Q: The target is the minor capsid protein from Roseobacteraceae: MGMTETATRLIERFGQDAILRKQPAPRTDPDDPPAGPAVDYPVTVAVTDYTVEERANALISDSALRVFITEGVVPSTADKLVIGGVAYLINRVGTLGPDGVVICYELRVQI

The starting minibinder is: SNYKGLSIEEAAKVAMKAFKKGDKEIDLEIINEYYLMNIVAVAVKQGDPDAPAFADWAESVRDEQ

A model of the two together, with the target as the first chain:
């Protein structure tokens, strides 16, 4: 059993449906048309937590949550994560995957 | 519990060592304190090849509870 399959199974088993709201890249050439509207992608996420030690060591806000998202659509800090109708800022994106093989993404999200 | 207060990195190493020895009591304590997904994710980051097997075992035990 591969690590990506294991992570996807755990996220799907213990997680919930959410929306990854992706913001198109802003234009860099003033002659280009304006960036389009945000695009919503249905995703599956597992919302967990940080330990007291992790929050102290990395200065993680008490309101921040650790969230795992299945591989697929690549999240970025420009995106929002909508869970239960609440839109969260994505403060950090971690890719879990040795040698360029993506297993899942670990997000730090905050209202 | 003896494992409260460990960093998540320390907890994952303890969990994997216990799993390899077949010591289920330590693993269950760590899963309850630190969440299954967090322990597995950290074990993967640490490069432990047994992380998938640990996840399978832990999932099956939670299903029985």
């Amino acid at each position: 059993m591969g690590m990506t399959e294991t992570a996807t199974r755990l996220i799907e088993r213990f997680g919930q449906d959410a929306i990854l709201r992706k913001q198109p890249a802003p234009r860099t050439d003033p002659d280009d048309p304006p960036a389009g509207p945000a695009v919503d992608y249905p995703v599956t996420v597992a919302v967990t937590d940080y330990t007291v030690e992790e929050r102290a060591n990395a200065l993680i806000s008490d309101s921040a949550l650790r969230v795992f998202i299945t591989e697929g659509v690549v999240p970025s800090t420009a995106d929002k994560l909508v869970i239960g109708g609440v839109a969260y800022l994505i403060n950090r994106v971690g890719t879990l995957g040795p040698d360029g093989v993506v297993i899942c993404y670990e997000l730090r999200v905050q209202i | 519990s003896n494992y409260k207060g460990l960093s998540i990195e320390e907890a994952a190493k303890v969990a994997m060592k216990a799993f390899k020895k077949g010591d289920k009591e330590i693993d269950l304590e760590i899963i309850n304190e630190y969440y299954l997904m967090n322990i597995v994710a950290v074990a993967v980051k640490q490069g432990d090849p047994d992380a998938p097997a640990f996840a399978d075992w832990a999932e099956s035990v939670r299903d029985e509870q």

All structures and binding effects discussed here are computed predictions, not laboratory measurements.

What happens on changing the binder's glutamate 59 to alanine, in helix 4?

A: Predicted affinity is essentially unchanged, so the parent sequence stays. Ala59 still lies against target Arg9 and Leu10, and trades the salt bridge to Arg9 for a backbone hydrogen bond with target Arg13, which may offset the loss.

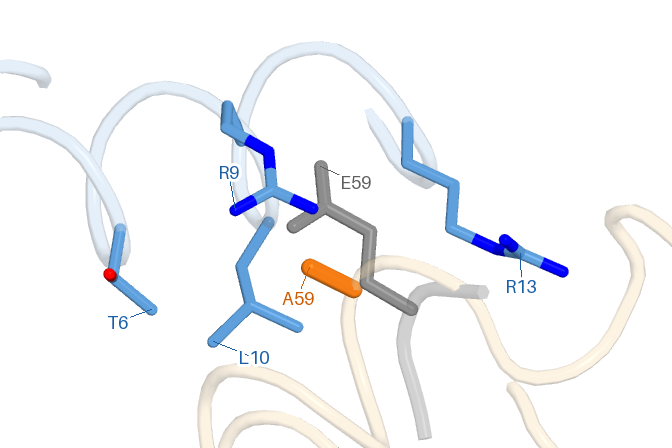
Glutamate 59 to alanine near target Arg9, Leu10 and Arg13, with the old side chain overlaid in gray, the new one orange and target residues blue. Only one of the repeated predictions is pictured each time, with dashes for its possible hydrogen bonds; a bond that most other predictions lack is treated as absent in the text.

Q: What about methionine 37 to tyrosine, in helix 3?

A: Computed binding goes down. Met37 fits against target Leu10, Ile11 and Phe68, whereas the variant cannot be placed reliably. This hydrophobic patch may suit a flexible, nonpolar chain better than a bulky ring with a hydroxyl.

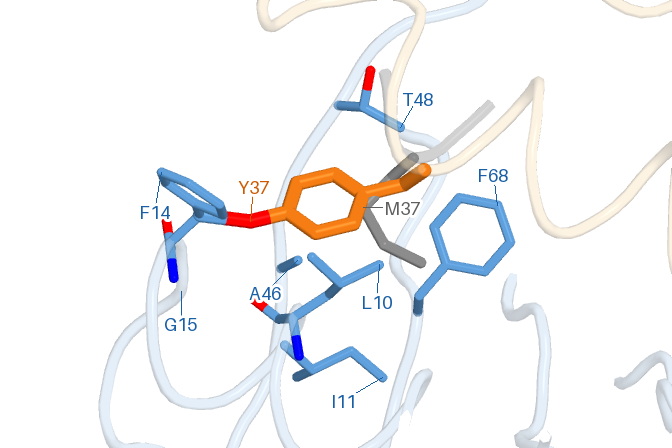
Methionine 37 to tyrosine among target Leu10, Ile11, Phe14 and Phe68.

Q: And serine 7 to phenylalanine, asparagine 38 to glutamine and proline 52 to valine together?

A: Predicted affinity decreases, and the binding mode becomes uncertain. In the parent sequence, loop residue Ser7 grazes target Glu53, Pro52 in helix 4 rests on target Met3, and Asn38 in helix 3 hydrogen bonds to target Thr48 and the Asp49 backbone. A longer glutamine might misalign those bonds, but its effect is not isolated.

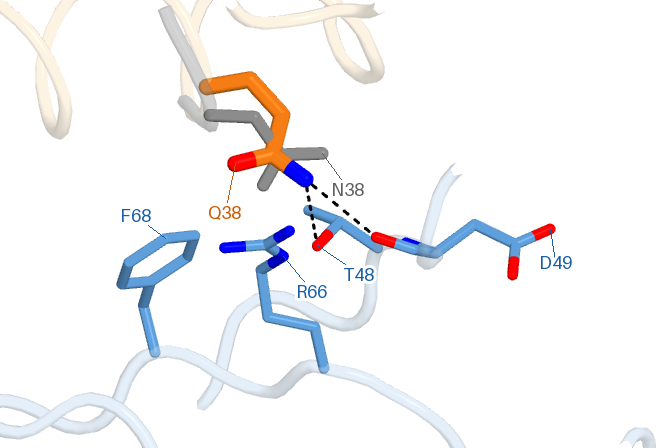
Asparagine 38 to glutamine beside target Thr48, Asp49 and Arg66.

Q: How does lysine 45 to arginine, in helix 3, fare?

A: Computed binding goes up sharply, and this variant becomes the parent sequence. Like lysine, Arg45 leans on target Leu96 and forms a salt bridge with target Glu106. Its flat guanidinium group may pair better with the carboxylate. Contacts shift elsewhere too, with binder Glu33 reaching target Phe14 and binder Tyr34 gaining a backbone hydrogen bond with target Thr48.

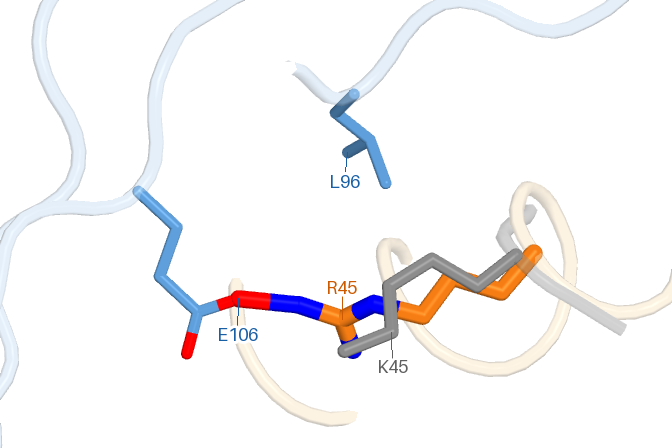
Lysine 45 to arginine beside target Leu96 and Glu106.

Q: What comes of serine 1 to aspartate, methionine 37 to aspartate and glutamate 59 to tyrosine?

A: Predicted affinity decreases greatly, with no dependable model of the complex. Ser1 only skims the target, but binder Glu59 has salt bridges to target Arg9 and Arg13 in this parent sequence, which tyrosine cannot make. Asp37 would also bring a charge into the hydrophobic patch. Either could contribute.

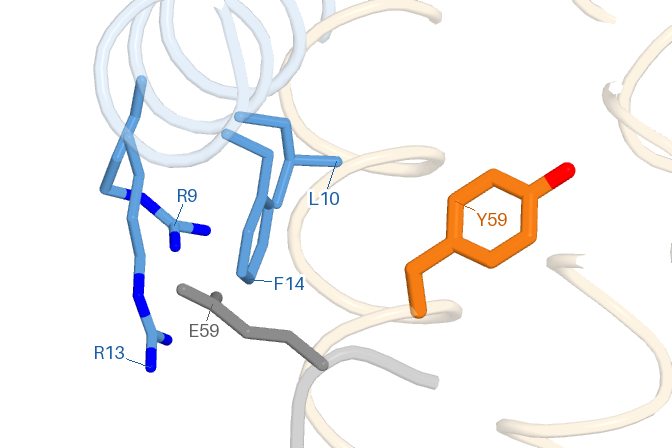
Glutamate 59 to tyrosine, overlaid on the earlier pose near target Arg9, Leu10, Arg13 and Phe14.

Q: And asparagine 32 to alanine, in helix 2?

A: Computed binding goes down steeply, and the binder's placement is unreliable. Asn32 has no consistent contact with the target, so contacts do not explain this. It may support the binder's own fold.

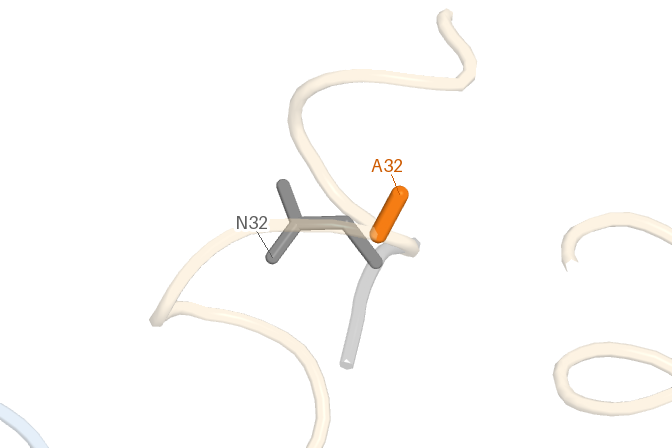
Asparagine 32 to alanine, with no target residue close enough to show.

Q: What about serine 1 to threonine, asparagine 2 to tyrosine and methionine 37 to histidine?

A: There is a large decrease in predicted affinity, and no trustworthy pose emerges. The variant replaces both loop residue Asn2, which hydrogen bonds to target Glu53, and the nonpolar Met37. Histidine may be too polar for target Leu10, Ile11 and Phe68, though the substitutions cannot be separated.

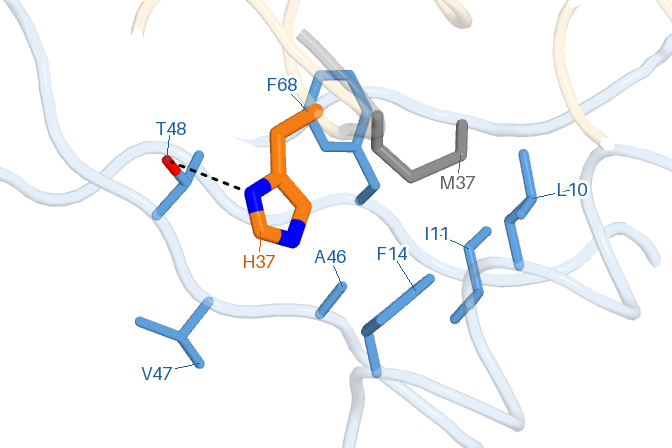
Methionine 37 to histidine among target Leu10, Ile11, Phe14 and Phe68.

Q: Suppose a variant combines glutamate 33 to tyrosine, arginine 45 to lysine and aspartate 56 to alanine?

A: Computed binding goes down a long way, leaving the pose in doubt. This undoes the favorable Arg45, removes the helix 4 carboxylate that pairs with target Arg9, and alters the helix 2 residue touching target Phe14. The reversal probably matters, but each one's share is unknown.

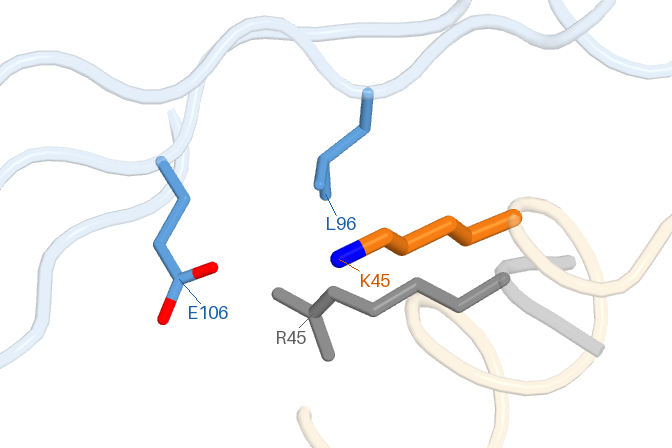
Arginine 45 to lysine beside target Leu96 and Glu106.

Q: What does proline 52 to aspartate do?

A: Predicted affinity decreases sharply. Asp52 keeps the contact with target Met3 and adds a hydrogen bond to target Thr6, so the local contacts do not account for the drop. Losses elsewhere may contribute, as binder Tyr34 gives up its backbone hydrogen bond with target Thr48 and its contact with target Asp49.

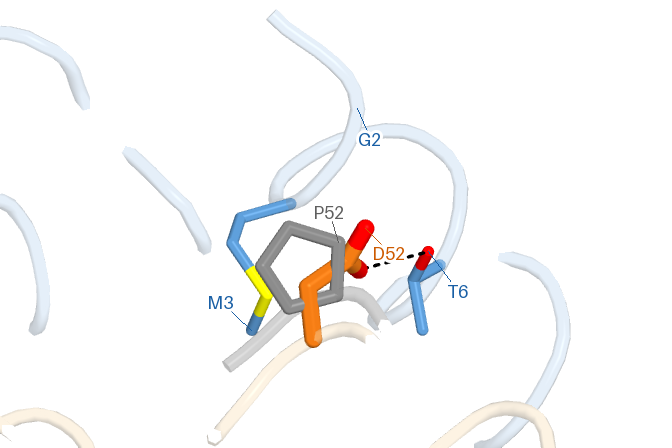
Proline 52 to aspartate near target Gly2, Met3 and Thr6.

Q: And valine 40 to tyrosine, proline 52 to aspartate and arginine 62 to leucine together?

A: Computed binding goes up, and all three enter the parent sequence. In helix 3, Val40 scarcely reaches the target, while Tyr40 spreads over target Thr6, Ala7 and Leu10 and hydrogen bonds to the Met3 backbone. Binder Asp52 bonds to that backbone and to Thr6. In helix 4, Leu62 keeps the contact with target Phe14 while removing a positive charge beside target Arg13.

Fuller packing and less repulsion are plausible reasons. Since Asp52 alone is unfavorable, the gain seems to need one or both of its companions.

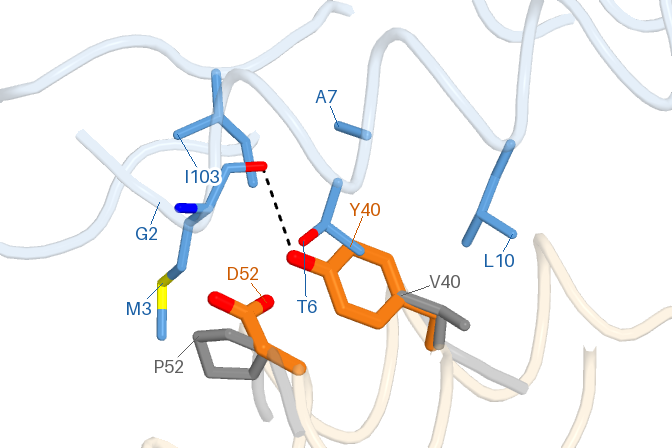
Valine 40 to tyrosine and proline 52 to aspartate near target Met3, Thr6, Ala7 and Leu10.

Q: How about leucine 6 to glutamate, in the loop before helix 1?

A: Computed binding holds steady, and the substitution is not kept. Leu6 brushes target Glu53, and Glu6 brushes target Thr51, so neither appears to contribute much.

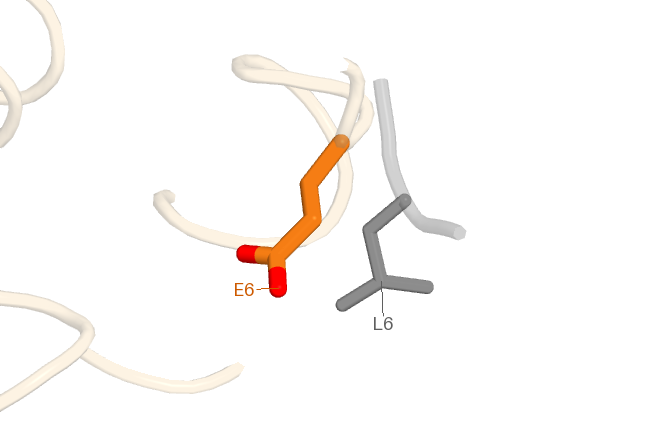
Leucine 6 to glutamate, with the old binder overlaid on the new pose and no target residue close enough to show.

Q: And leucine 62 to phenylalanine?

A: Predicted affinity decreases. Both side chains meet target Phe14, but binder Tyr34, Asn38 and Val44 lose packing against target Thr51, Arg66 and Pro98, respectively. The larger ring may nudge the binder out of its close fit.

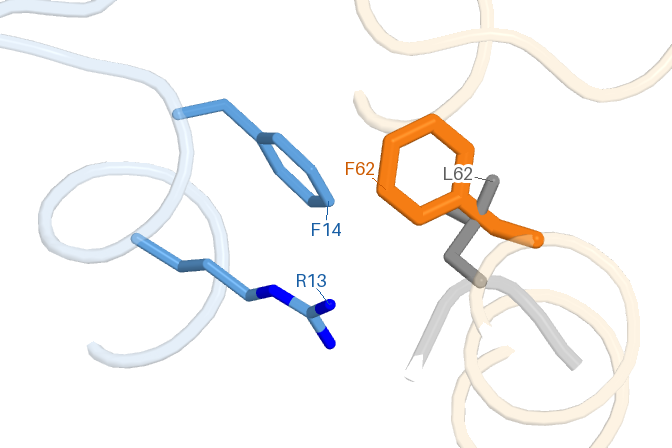
Leucine 62 to phenylalanine beside target Arg13 and Phe14.

Q: What follows from glycine 5 to serine, aspartate 52 to arginine and glutamate 59 to tyrosine?

A: Computed binding goes down heavily. Loop position 5 only grazes target Glu53 either way. Arg52 touches target Gly2 and Met3 but lacks aspartate's hydrogen bonds, while Tyr59 lies against target Arg9 and Arg13 without the salt bridges. Losing two acids along this positively charged target helix is a likely cause, though none of the substitutions is isolated.

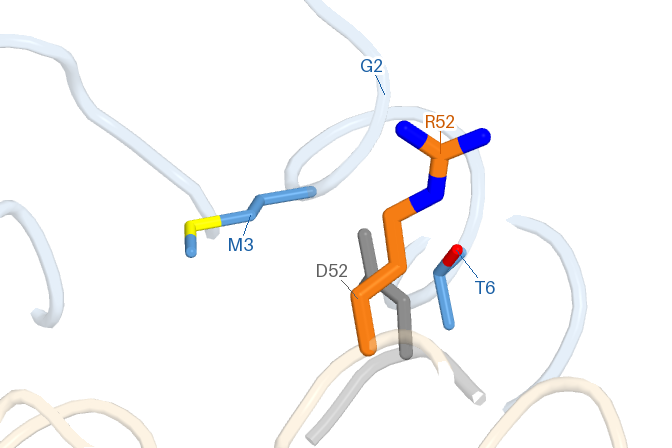
Aspartate 52 to arginine near target Gly2, Met3 and Thr6.

Q: What about aspartate 27 to leucine, in helix 2?

A: Predicted affinity increases greatly, making this the parent sequence. Neither residue has a consistent target contact, and the new contact between binder Ile8 and target Glu54 hardly explains so large a change. Leucine favors helices more than aspartate does, so it may stabilize the binder's shape.

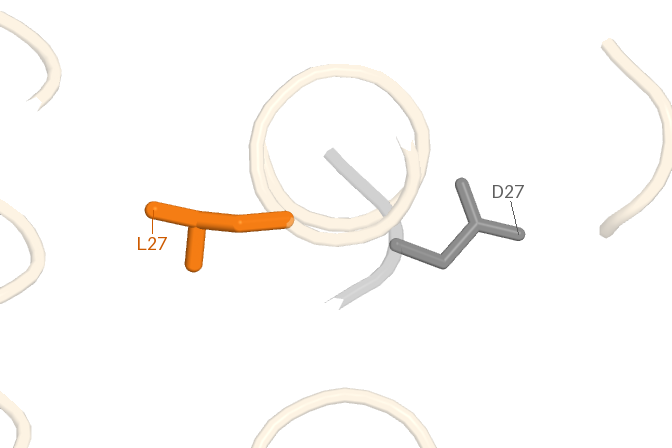
Aspartate 27 to leucine, with no target residue close enough to show.

Q: And tyrosine 35 to phenylalanine, in the loop between helices 2 and 3?

A: Predicted affinity stays about level, and Tyr35 is retained. Either ring sits against target Thr48 and Asp49, suggesting that the hydroxyl adds little.

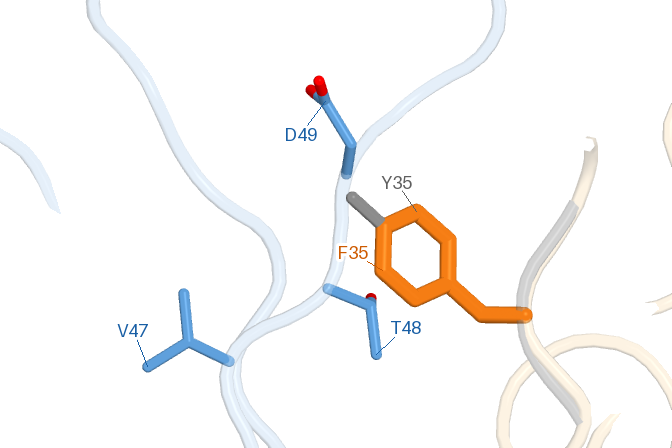
Tyrosine 35 to phenylalanine beside target Val47, Thr48 and Asp49.

Q: How does isoleucine 8 to asparagine, in helix 1, compare?

A: Computed binding is much the same, so Ile8 remains. Asn8 exchanges packing against target Thr51 and Glu54 for a hydrogen bond to Glu54. Elsewhere, binder Ala55 reaches target Leu10, while binder Asn38 and Tyr40 lose hydrogen bonds to target Arg66 and Met3. The gains and losses may cancel.

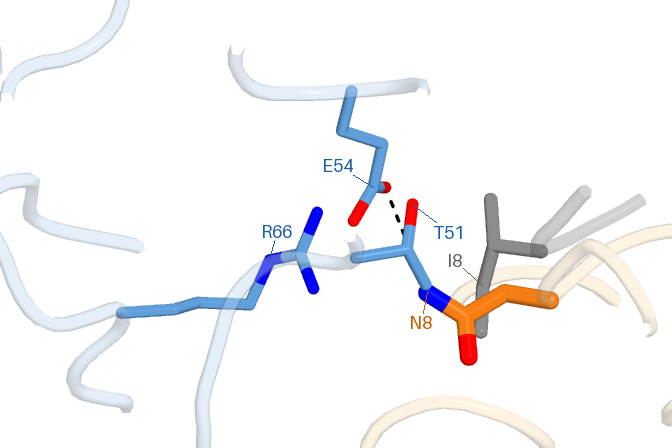
Isoleucine 8 to asparagine near target Thr51, Glu54 and Arg66.

Q: Which design comes out best overall?

A: The predictions favor this sequence: SNYKGLSIEEAAKVAMKAFKKGDKEILLEIINEYYLMNIYAVAVRQGDPDADAFADWAESVLDEQ

It carries aspartate 27 to leucine, valine 40 to tyrosine, lysine 45 to arginine, proline 52 to aspartate and arginine 62 to leucine. Its predicted affinity is far above the starting design's, and its interface is modelled with confidence.

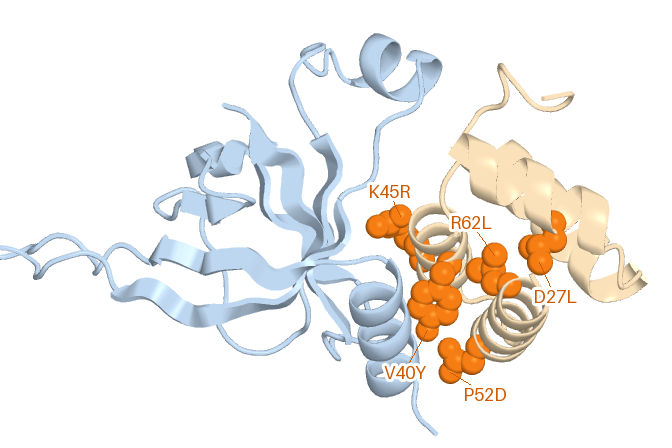
The final complex, with the target pale blue, the binder pale orange and side chains that differ from the start as orange spheres.

Q: What does this target want from a binder?

A: In binder helix 3, the predictions favor nonpolar packing flanked by polar anchors. Flexible Met37 covers target Leu10, Ile11 and Phe68, and binder Ala41 and Val44 extend the packing to target Leu96. Binder Asn38 hydrogen bonds to target Thr48, Asp49 and Arg66, and arginine is preferred to lysine at position 45, opposite target Glu106.

In helix 4, they favor acids at 56, 59 and 63 facing target Arg9 and Arg13, although alanine is tolerated at 59 in the starting design. Leu62 against target Phe14 is favored as a set with Tyr40 and Asp52 around target Met3 and Thr6. Away from the interface, binder Leu27 and Asn32 both matter, while positions 6, 8 and 35 accept the alternatives tried.

The predictions argue against tyrosine at 37, phenylalanine at 62, alanine at 32 and Asp52 on its own. Less directly, the combined variants warn against polar residues at 37 and against stripping acids from helix 4.